# Substitutions in a minibinder designed against toxin FitB

Target, toxin FitB from Cyanobacteriota: MTSINLSVITIEEIYYGLTAKPNSRIQNWFEIFLTTHCKIFPITSEIAKSAGELRGILKTQGKPRSQADILIAATAKIHSMTLVTRNIKDFEGCGISTLNPFI

Starting minibinder, 67 residues: QLKFGPGSYFPVRGFLVPDSEVLDEKGKKVFQAFFMPLFVADLADDDDEEAIKKIDEYKEIIDEILQ

This is the structural model for those sequences.
Amino acid sequence: MTSINLSVITIEEIYYGLTAKPNSRIQNWFEIFLTTHCKIFPITSEIAKSAGELRGILKTQGKPRSQADILIAATAKIHSMTLVTRNIKDFEGCGISTLNPFI
Amino acid sequence: QLKFGPGSYFPVRGFLVPDSEVLDEKGKKVFQAFFMPLFVADLADDDDEEAIKKIDEYKEIIDEILQ
């Protein structure tokens, strides 16, 4: 395993959390972690299109998902990646591979 | 199961791993450790020595495995 891959959506969520509940020890460590161990993936036009199509399909199936989750799922799909998550049920029907690291 | 929400530092929704990469037990421990610091941070403030120690332990596990 050469790096930790993150969506920019995850970056936004992390900084939202660190702003809402400040913790300088975690923020300092996390910023070093980002620069030393992470590869960050943007939301491209291709990913946005894939996410919009997927979210629309899931809505018509009565399975609405958050925009954040769908953008992350679309990133995984476009880049042929598995999403490592504790919440595999939130990504059912997204057409991506998931892994719960605690199972 | 941990609670998720915009008001928590973590857990993050997830991490991305190339389909071609096989996660062994060490790889899984990296993701386990990363998720666990979020849980501990929800319980800690800067003065809580026990919580700070646990956060440092998880940080060391992540850094050591990703070297």
């Amino acid at each position: 395993m050469t790096s930790i891959n993150l969506s920019v959506i995850t970056i936004e969520e992390i900084y939202y959390g660190l702003t809402a509940k400040p913790n300088s020890r975690i923020q300092n460590w996390f910023e070093i972690f980002l620069t030393t161990h992470c590869k960050i993936f943007p939301i491209t036009s291709e990913i946005a299109k894939s996410a919009g199509e997927l979210r629309g399909i899931l809505k018509t199936q009565g399975k609405p998902r958050s925009q954040a989750d769908i953008l992350i799922a679309a990133t995984a799909k476009i880049h042929s990646m598995t999403l490592v998550t504790r919440n595999i049920k939130d990504f059912e029907g997204c057409g991506i591979s998931t892994l719960n690291p605690f199972i | 199961q941990l609670k998720f929400g915009p008001g928590s530092y973590f857990p993050v929704r997830g991490f991305l791993v190339p389909d071609s990469e096989v996660l062994d037990e060490k790889g899984k421990k990296v993701f386990q450790a990363f998720f666990m610091p979020l849980f501990v941070a929800d319980l800690a403030d800067d003065d809580d020595e026990e919580a700070i120690k646990k956060i440092d332990e998880y940080k060391e596990i992540i850094d050591e495995i990703l070297q």

The starting binder lays a short strand between FitB Asn5 and Thr82–Val84, pairing backbone to backbone. Its preceding loop reaches FitB Glu13 and Asp69, and its two helices cover the target's N-terminus, Arg25–His37 and Pro101–Phe102. All structures and binding outcomes here are computed, not measured in the laboratory.

Each mutant is built from and compared with the parent, the best design up to that point. Substituted residues always belong to the binder.

## 1. p.Val17Tyr + p.Ala44Ser

Strand residue Val17 pairs with FitB Thr82 and packs against Val84, while loop residue Ala44 has no stable contact. The mutant is a much poorer predicted binder. It cannot be placed reliably on the target, so contacts offer no explanation.

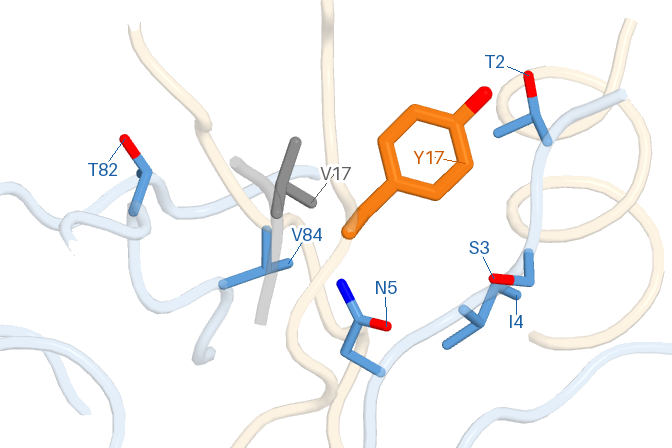
Substitution p.Val17Tyr near FitB Thr82 and Val84, with the old side chain gray, the new one orange and target residues blue. Dashes in these pictures mark polar contacts in a single prediction; some don't hold up in repeat predictions, and the text doesn't count them.

## 2. p.Val12Asn + p.Phe15Ile + p.Val17Tyr + p.Lys59Ile

Loop residue Val12 touches FitB Ile14. In the strand, Phe15 contacts FitB Ile4, Leu6 and Val84, and Val17 meets Thr82 and Val84. Lys59, in helix 2, lies against FitB Trp29 near Arg25. This combination is a much better predicted binder and becomes the parent.

Binder Asn12 and Gly14 gain backbone hydrogen bonds with FitB Arg86 and Val84, respectively. Ile15 packs against FitB Ile4 and Val84, Tyr17 reaches Leu99, and Ile59 keeps its Trp29 contact without a positive charge beside Arg25. Longer strand pairing and less repulsion may both help. Tyr17 also appears in mutant 1, so it does not guarantee a gain.

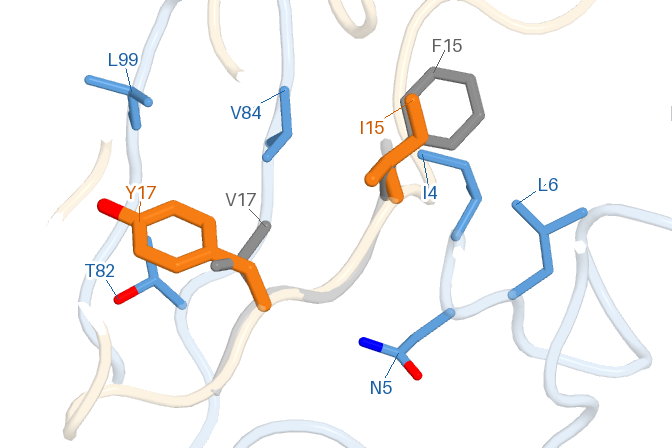
Substitutions p.Phe15Ile + p.Val17Tyr with FitB Ile4, Thr82, Val84 and Leu99.

## 3. p.Tyr9Met + p.Phe35Tyr + p.Ala41Ser + p.Asp63Glu

Tyr9 and Ala41 meet FitB Lys21, Phe35 packs against Val84, Pro101 and Phe102, and Asp63 hydrogen-bonds to Trp29. The result is a far poorer predicted binder, docked differently. Met9 and Ser41 lack steady contacts, and Tyr35 moves to FitB Ile72. Its hydroxyl may suit the original nonpolar patch poorly.

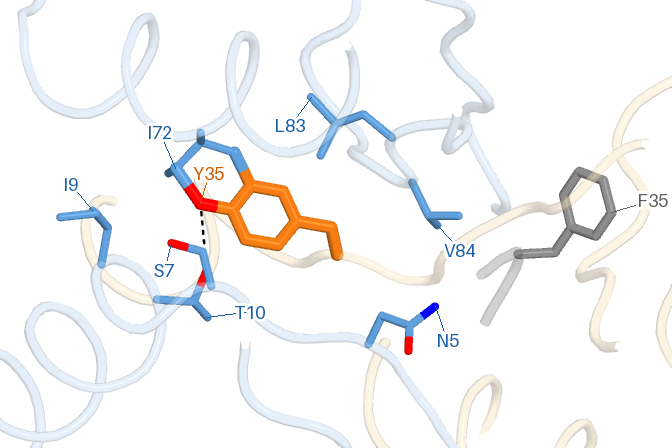
Substitution p.Phe35Tyr near FitB Ile72 and Val84, with the parent superposed on the new pose.

## 4. p.Gly14Asn + p.Gly27Ile

Gly14 pairs with the FitB Val84 backbone, and Gly27, in helix 1, grazes Met1. This mutant is a poorer predicted binder. Asn14 trades that pairing for hydrogen bonds to FitB Thr10 and Thr85, and binder Tyr17 loses its packing. A side chain at position 14 may disturb how the strand sits.

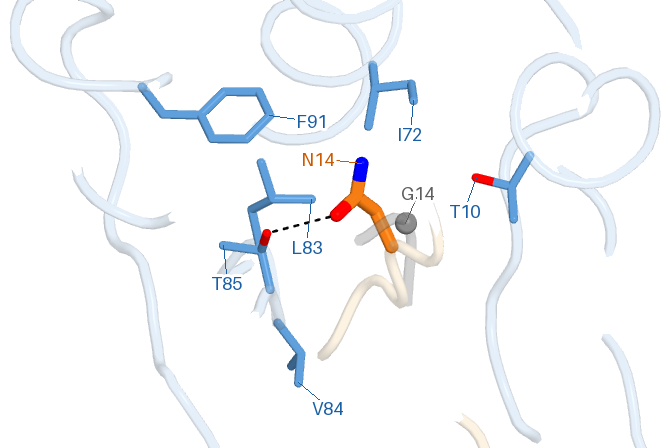
Substitution p.Gly14Asn among FitB Thr10, Leu83, Val84 and Thr85.

## 5. p.Arg13Phe + p.Leu16Gly + p.Leu23Tyr + p.Phe31Tyr

Arg13 forms salt bridges with FitB Glu13 and Asp69, and Leu16 packs against Ala76, Met81 and Leu83. Leu23 and Phe31 share FitB Leu99. Together the substitutions give a much poorer predicted binder with no dependable pose. Glycine plausibly costs both hydrophobic packing and strand rigidity, though its effect is not isolated.

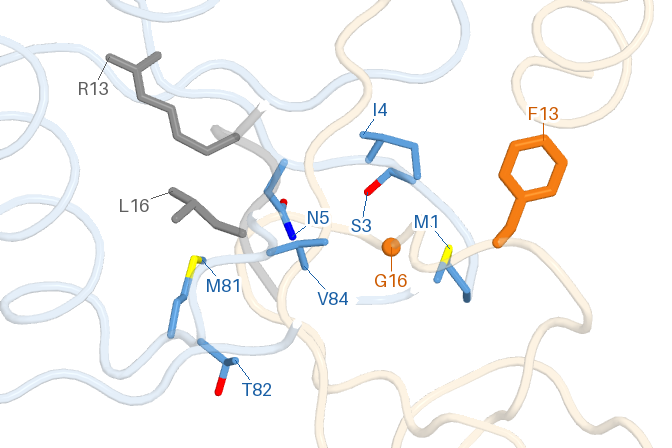
Substitutions p.Arg13Phe + p.Leu16Gly superposed on the parent's pose, near FitB Asn5, Met81 and Val84.

## 6. p.Tyr9Lys + p.Phe10Lys + p.Pro11Ala + p.Asp63Lys

Loop residues 9–11 cover FitB Glu13, Ile14, Gly17, Leu18, Ala20 and Lys21, while Asp63 bonds to Trp29. A poorer predicted binder results. None of the lysines holds a contact, and Ala11 bonds to FitB Asn87 instead. Charged chains probably substitute badly for aromatic rings on this largely nonpolar surface.

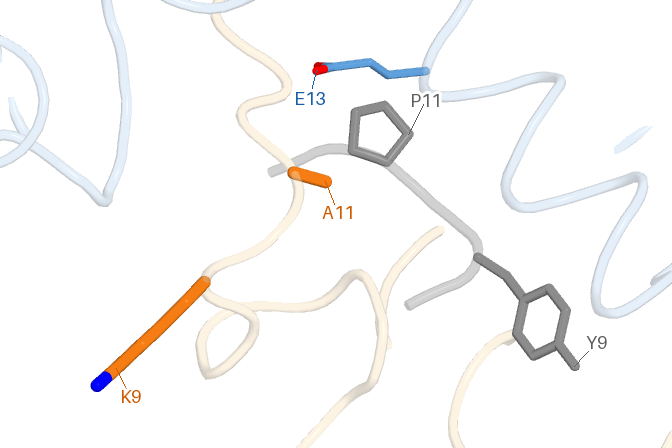
Substitutions p.Tyr9Lys + p.Pro11Ala near FitB Glu13, with the parent superposed on the new pose.

## 7. p.Tyr17Phe + p.Val30Thr + p.Leu38Tyr + p.Leu66Arg

Tyr17 packs against FitB Thr82, Val84 and Leu99, Val30 and Leu66 share Ile4, and Leu38 touches Ile26. The mutant is a far poorer predicted binder. Phe17 keeps only its backbone pairing, and binder Thr30, Arg66 and Ile15 all lose FitB Ile4. Polar groups may be unwelcome around that hydrophobic residue.

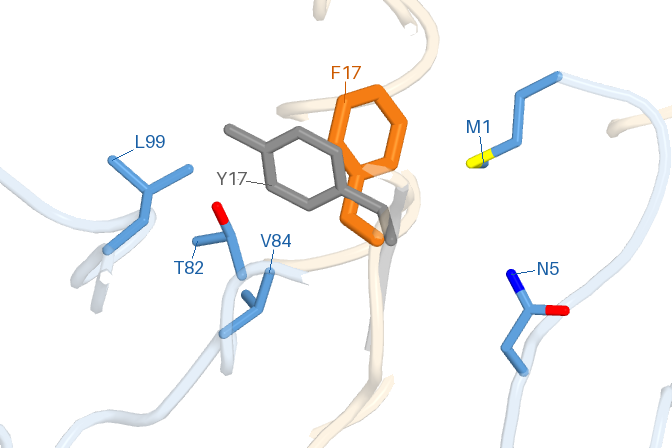
Substitution p.Tyr17Phe with FitB Thr82, Val84 and Leu99.

## 8. p.Phe10Tyr + p.Gly14Asp + p.Gly27Ile + p.Met36Leu

Phe10 lies on FitB Gly17 and Leu18, Gly14 pairs with Val84, Gly27 brushes Met1, and Met36 touches Phe102. This set makes a much poorer predicted binder. Asp14 keeps the pairing but sits near FitB Glu13, which probably repels it. Binder Tyr17 loses its packing as in mutant 4, but both mutants carry Ile27, so position 14 cannot take sole blame.

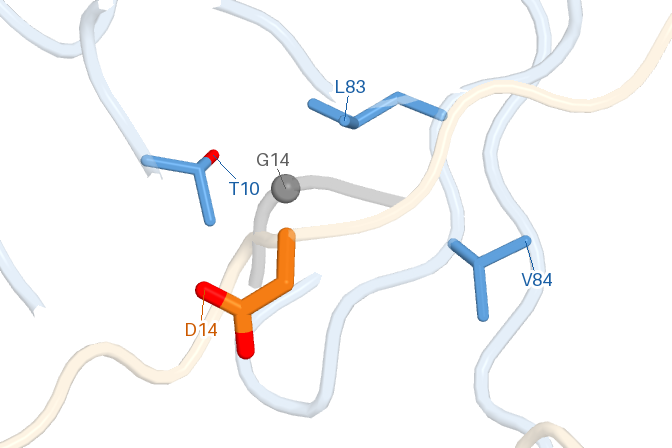
Substitution p.Gly14Asp with FitB Thr10, Leu83 and Val84.

## 9. p.Arg13Lys + p.Tyr17Phe + p.Phe31Asn + p.Ile59Val

Arg13 bridges FitB Glu13 and Asp69, Tyr17 and Phe31 share Val84 and Leu99, and Ile59 touches Trp29. The mutant is a far poorer predicted binder, and its placement is uncertain. Asn31 is the least conservative substitution and plausibly leaves a hydrophobic patch unfilled.

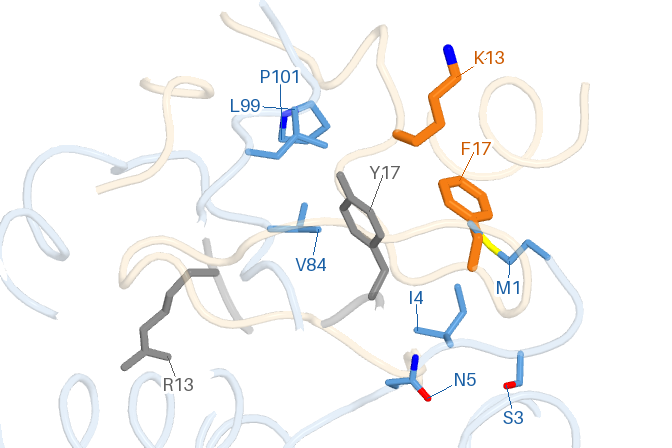
Substitutions p.Arg13Lys + p.Tyr17Phe superposed on the parent's pose, near FitB Ile4, Val84 and Leu99.

## 10. p.Gln32Met + p.Phe39Tyr

In helix 1, Gln32 hydrogen-bonds to the FitB Pro101 backbone, and Phe39 skims Arg86. The pair yields a much poorer predicted binder in another pose. Met32 now pairs with FitB Asn5, the partner of Leu16 in the parent, and Tyr39 moves to Lys21. Losing the glutamine's bond may contribute, but hardly explains so large a rearrangement.

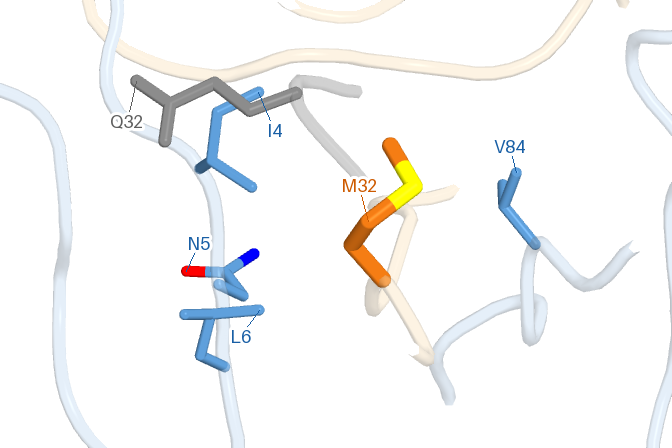
Substitution p.Gln32Met with FitB Ile4, Asn5, Leu6 and Val84, with the parent superposed on the new pose.

## 11. p.Pro37Leu + p.Asp46Glu

Pro37, in helix 1, only grazes FitB Ile26, and loop residue Asp46 has no lasting contact. The mutant is a much better predicted binder and replaces the parent.

Leu37 packs against FitB Ile26 and Trp29, while Glu46 touches Asn23 and hydrogen-bonds to Ser24. Leucine offers more nonpolar surface and may regularize the helix, and glutamate's extra methylene probably brings the serine within reach. Their separate contributions are unknown.

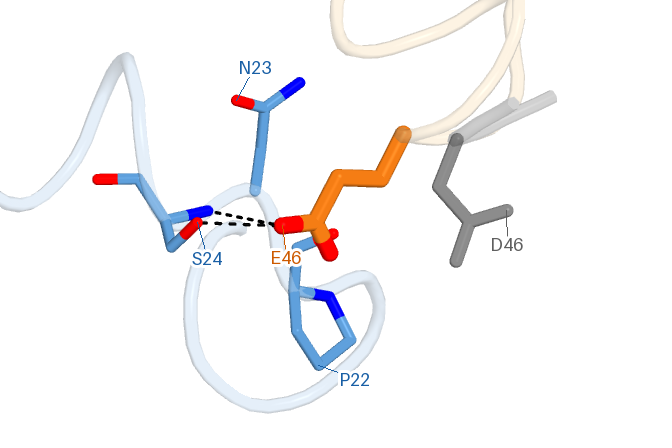
Substitution p.Asp46Glu with FitB Pro22, Asn23 and Ser24.

## 12. p.Val30Leu + p.Phe35Asp

Val30 touches FitB Met1 and Ile4, and Phe35 sits among Val84, Arg86, Pro101 and Phe102. These substitutions produce a poorer predicted binder. Asp35 gains a salt bridge with FitB Arg86 but loses Val84 and Pro101, while Leu30 loses Met1. The charge pair apparently does not repay the lost packing.

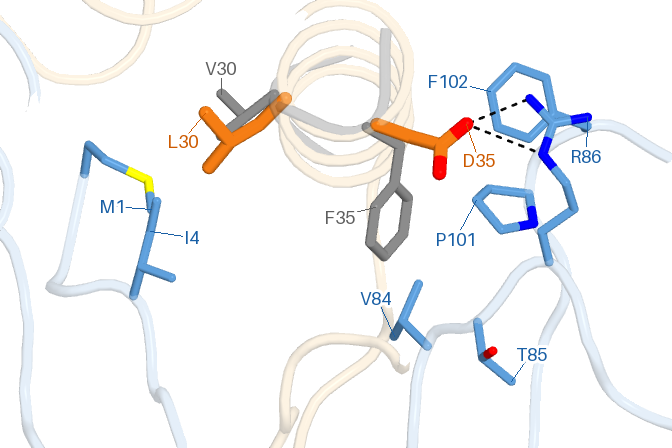
Substitutions p.Val30Leu + p.Phe35Asp with FitB Ile4, Val84, Arg86 and Phe102.

## 13. p.Gly14Val + p.Tyr17Gln + p.Gln32Val + p.Ile52Asp

Gly14 and Tyr17 pair with FitB Val84 and Thr82, Gln32 bonds to Pro101, and Ile52 touches Arg25. The outcome is a far poorer predicted binder. Val14 adds contacts with FitB Thr10 and Ile72, and Asp52 forms a salt bridge with Arg25. However, Val32 loses the hydrogen bond and binder Ile15 stops packing against FitB Val84, perhaps because Val14 crowds the strand.

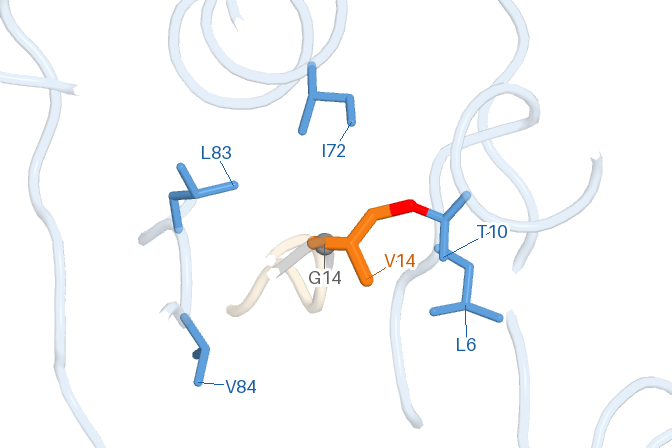
Substitution p.Gly14Val with FitB Thr10, Ile72 and Val84.

## 14. p.Phe10Leu + p.Ile15Leu + p.Tyr17Pro + p.Asp19Asn

Phe10 covers FitB Gly17 and Leu18, while Ile15, Tyr17 and Asp19 pair with Val84, Thr82 and Ser80, respectively. The mutant is a much poorer predicted binder. The strand slips by one residue, with Leu15 taking over the role of binder Leu16, and Leu10 and Asn19 disengage. Proline lacks the amide hydrogen used in strand pairing and likely promotes the slip.

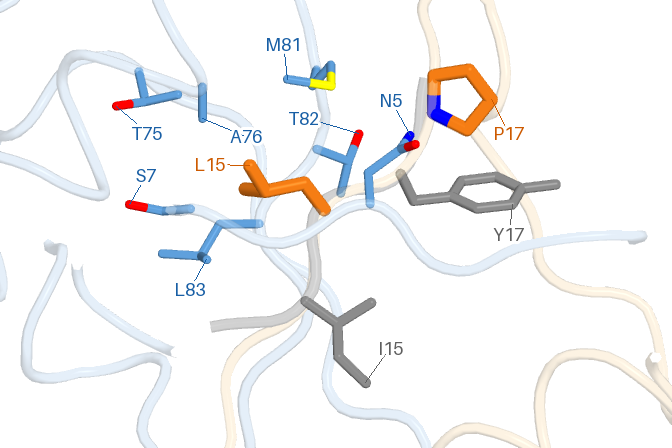
Substitutions p.Ile15Leu + p.Tyr17Pro with FitB Asn5, Met81, Thr82 and Leu83.

## 15. p.Arg13Leu + p.Pro18Asn

Besides its salt bridges, Arg13 packs against FitB Ile72, Thr85 and Phe91. Pro18 lightly touches FitB Asn5, Ser80 and Met81. This is a poorer predicted binder. Leu13 contacts only FitB Ile14, and Asn18 remains peripheral. The lost salt bridges need not be the cause, since replacing Pro18 may also loosen the strand's end.

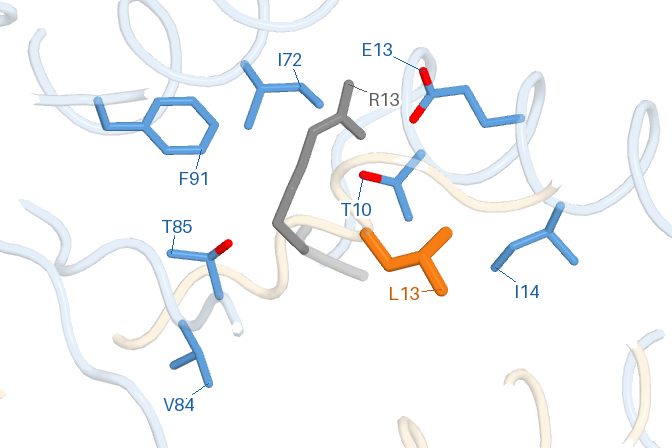
Substitution p.Arg13Leu with FitB Glu13, Ile14, Ile72 and Phe91.

## 16. p.Leu16Val + p.Asp19Asn + p.Leu23Ile + p.Val30Ala

Leu16 packs against FitB Asn5, Thr75, Ala76, Met81 and Leu83, and Asp19 bonds to Ser80 and Thr82. Leu23 grazes FitB Leu99, and Val30 touches Met1 and Ile4. A far poorer predicted binder emerges. Asn19 retains its bonds, but Val16 packs only against FitB Ala76 and Met81, and Ala30 loses Ile4. The shorter side chains probably underfill the interface.

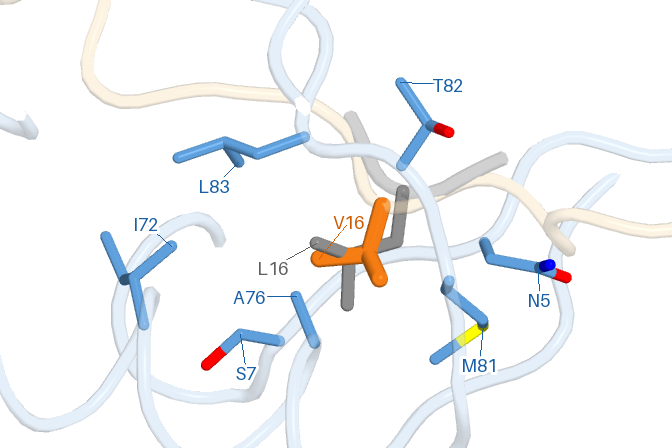
Substitution p.Leu16Val with FitB Asn5, Ala76, Met81 and Leu83.

## 17. p.Phe4Leu + p.Pro11Met + p.Asp63Asn + p.Gln67Asn

Phe4 and Pro11 lie against FitB Glu13, Asp63 bonds to Trp29, and Gln67 brushes His37. The mutant is a poorer predicted binder. Asn67 gains a bond to FitB His37, but Leu4 and Met11 leave Glu13, and Asn63 loses its bond. The binder loop may depend on Phe4 or Pro11 for its shape.

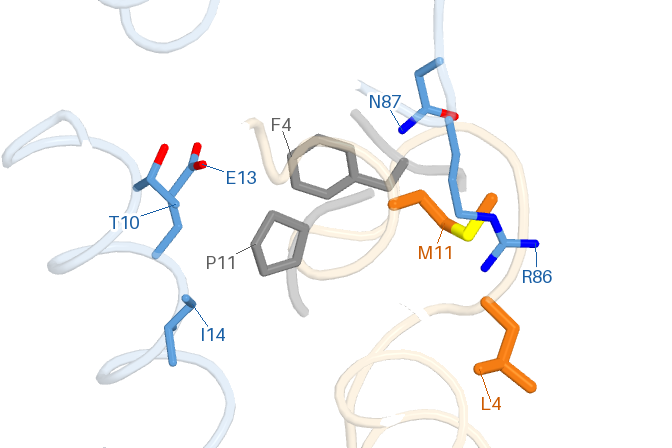
Substitutions p.Phe4Leu + p.Pro11Met with FitB Glu13, Ile14 and Asn87.

## 18. p.Gln32Lys + p.Met36Gln + p.Ile52Met + p.Leu66Phe

Gln32 bonds to FitB Pro101, Met36 touches Phe102, Ile52 meets Arg25, and Leu66 covers the target's N-terminus and His37. The combination is a poorer predicted binder. Phe66 adds FitB Ser3 and Phe33, but Lys32 loses the hydrogen bond and Gln36 puts a polar group against Phe102, which may outweigh the added packing.

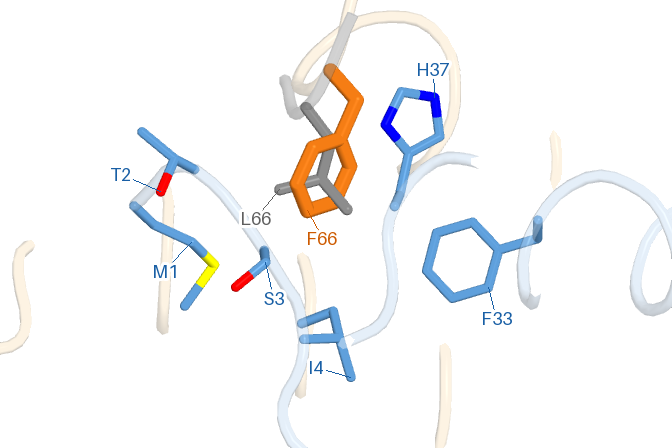
Substitution p.Leu66Phe with FitB Met1, Ser3, Ile4, Phe33 and His37.

## 19. p.Arg13Pro + p.Leu38Ile

Arg13 bridges FitB Glu13 and Asp69, and Leu38 touches Ile14. The mutant is a comparable predicted binder, and the parent is retained. Both salt bridges disappear, while binder Pro13, Ile38 and Phe10 all pack against FitB Ile14. The bridges therefore seem dispensable here, perhaps offset by this packing and a stiffer loop.

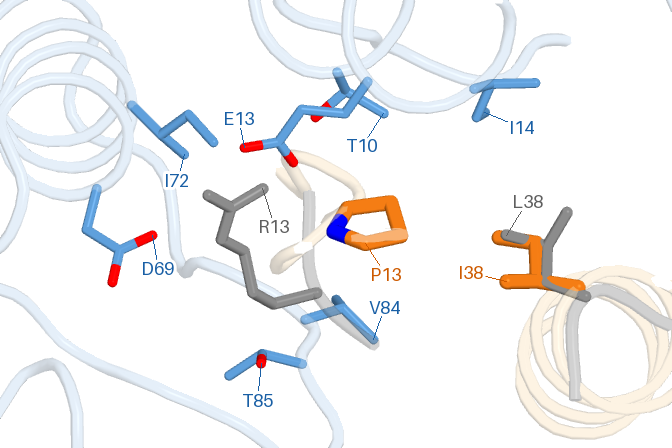
Substitutions p.Arg13Pro + p.Leu38Ile with FitB Glu13, Ile14 and Asp69.

## Best design and target preferences

The best design is mutant 11, a much better predicted binder than the start, with a confidently modelled interface. It carries p.Val12Asn + p.Phe15Ile + p.Val17Tyr + p.Pro37Leu + p.Asp46Glu + p.Lys59Ile.

Final sequence: QLKFGPGSYFPNRGILYPDSEVLDEKGKKVFQAFFMLLFVADLADEDDEEAIKKIDEYIEIIDEILQ

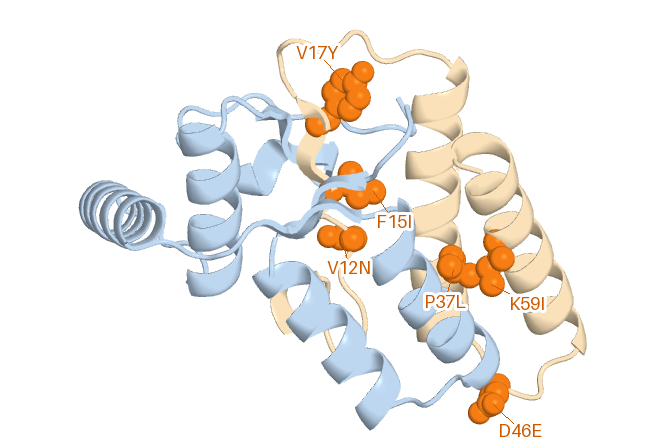
The final complex, with FitB pale blue, the binder pale orange and side chains differing from the start as orange spheres.

Because every mutant combines substitutions, preferences at single positions are inferences. The predictions favor a binder strand held in register against FitB Asn5 and Thr82–Val84, with glycine at 14, isoleucine at 15, leucine at 16 and tyrosine at 17. Around it, they favor hydrophobic binder residues: aromatics at 9 and 10 over FitB Gly17–Lys21, Val30 and Leu66 against Ile4, Phe31 and Phe35 between Val84 and Pro101, and Leu37 and Ile59 against Trp29. Polar side chains suit positions that reach a partner, such as binder Gln32 at FitB Pro101, Glu46 at Ser24 and Asp63 at Trp29. Binder position 13 can accommodate arginine or, alongside Ile38, proline.

The predictions disfavor adding a side chain at binder position 14, placing proline at 17, shrinking residues 16 or 30, and exchanging hydrophobic packing for polar or charged groups, even when a new salt bridge forms.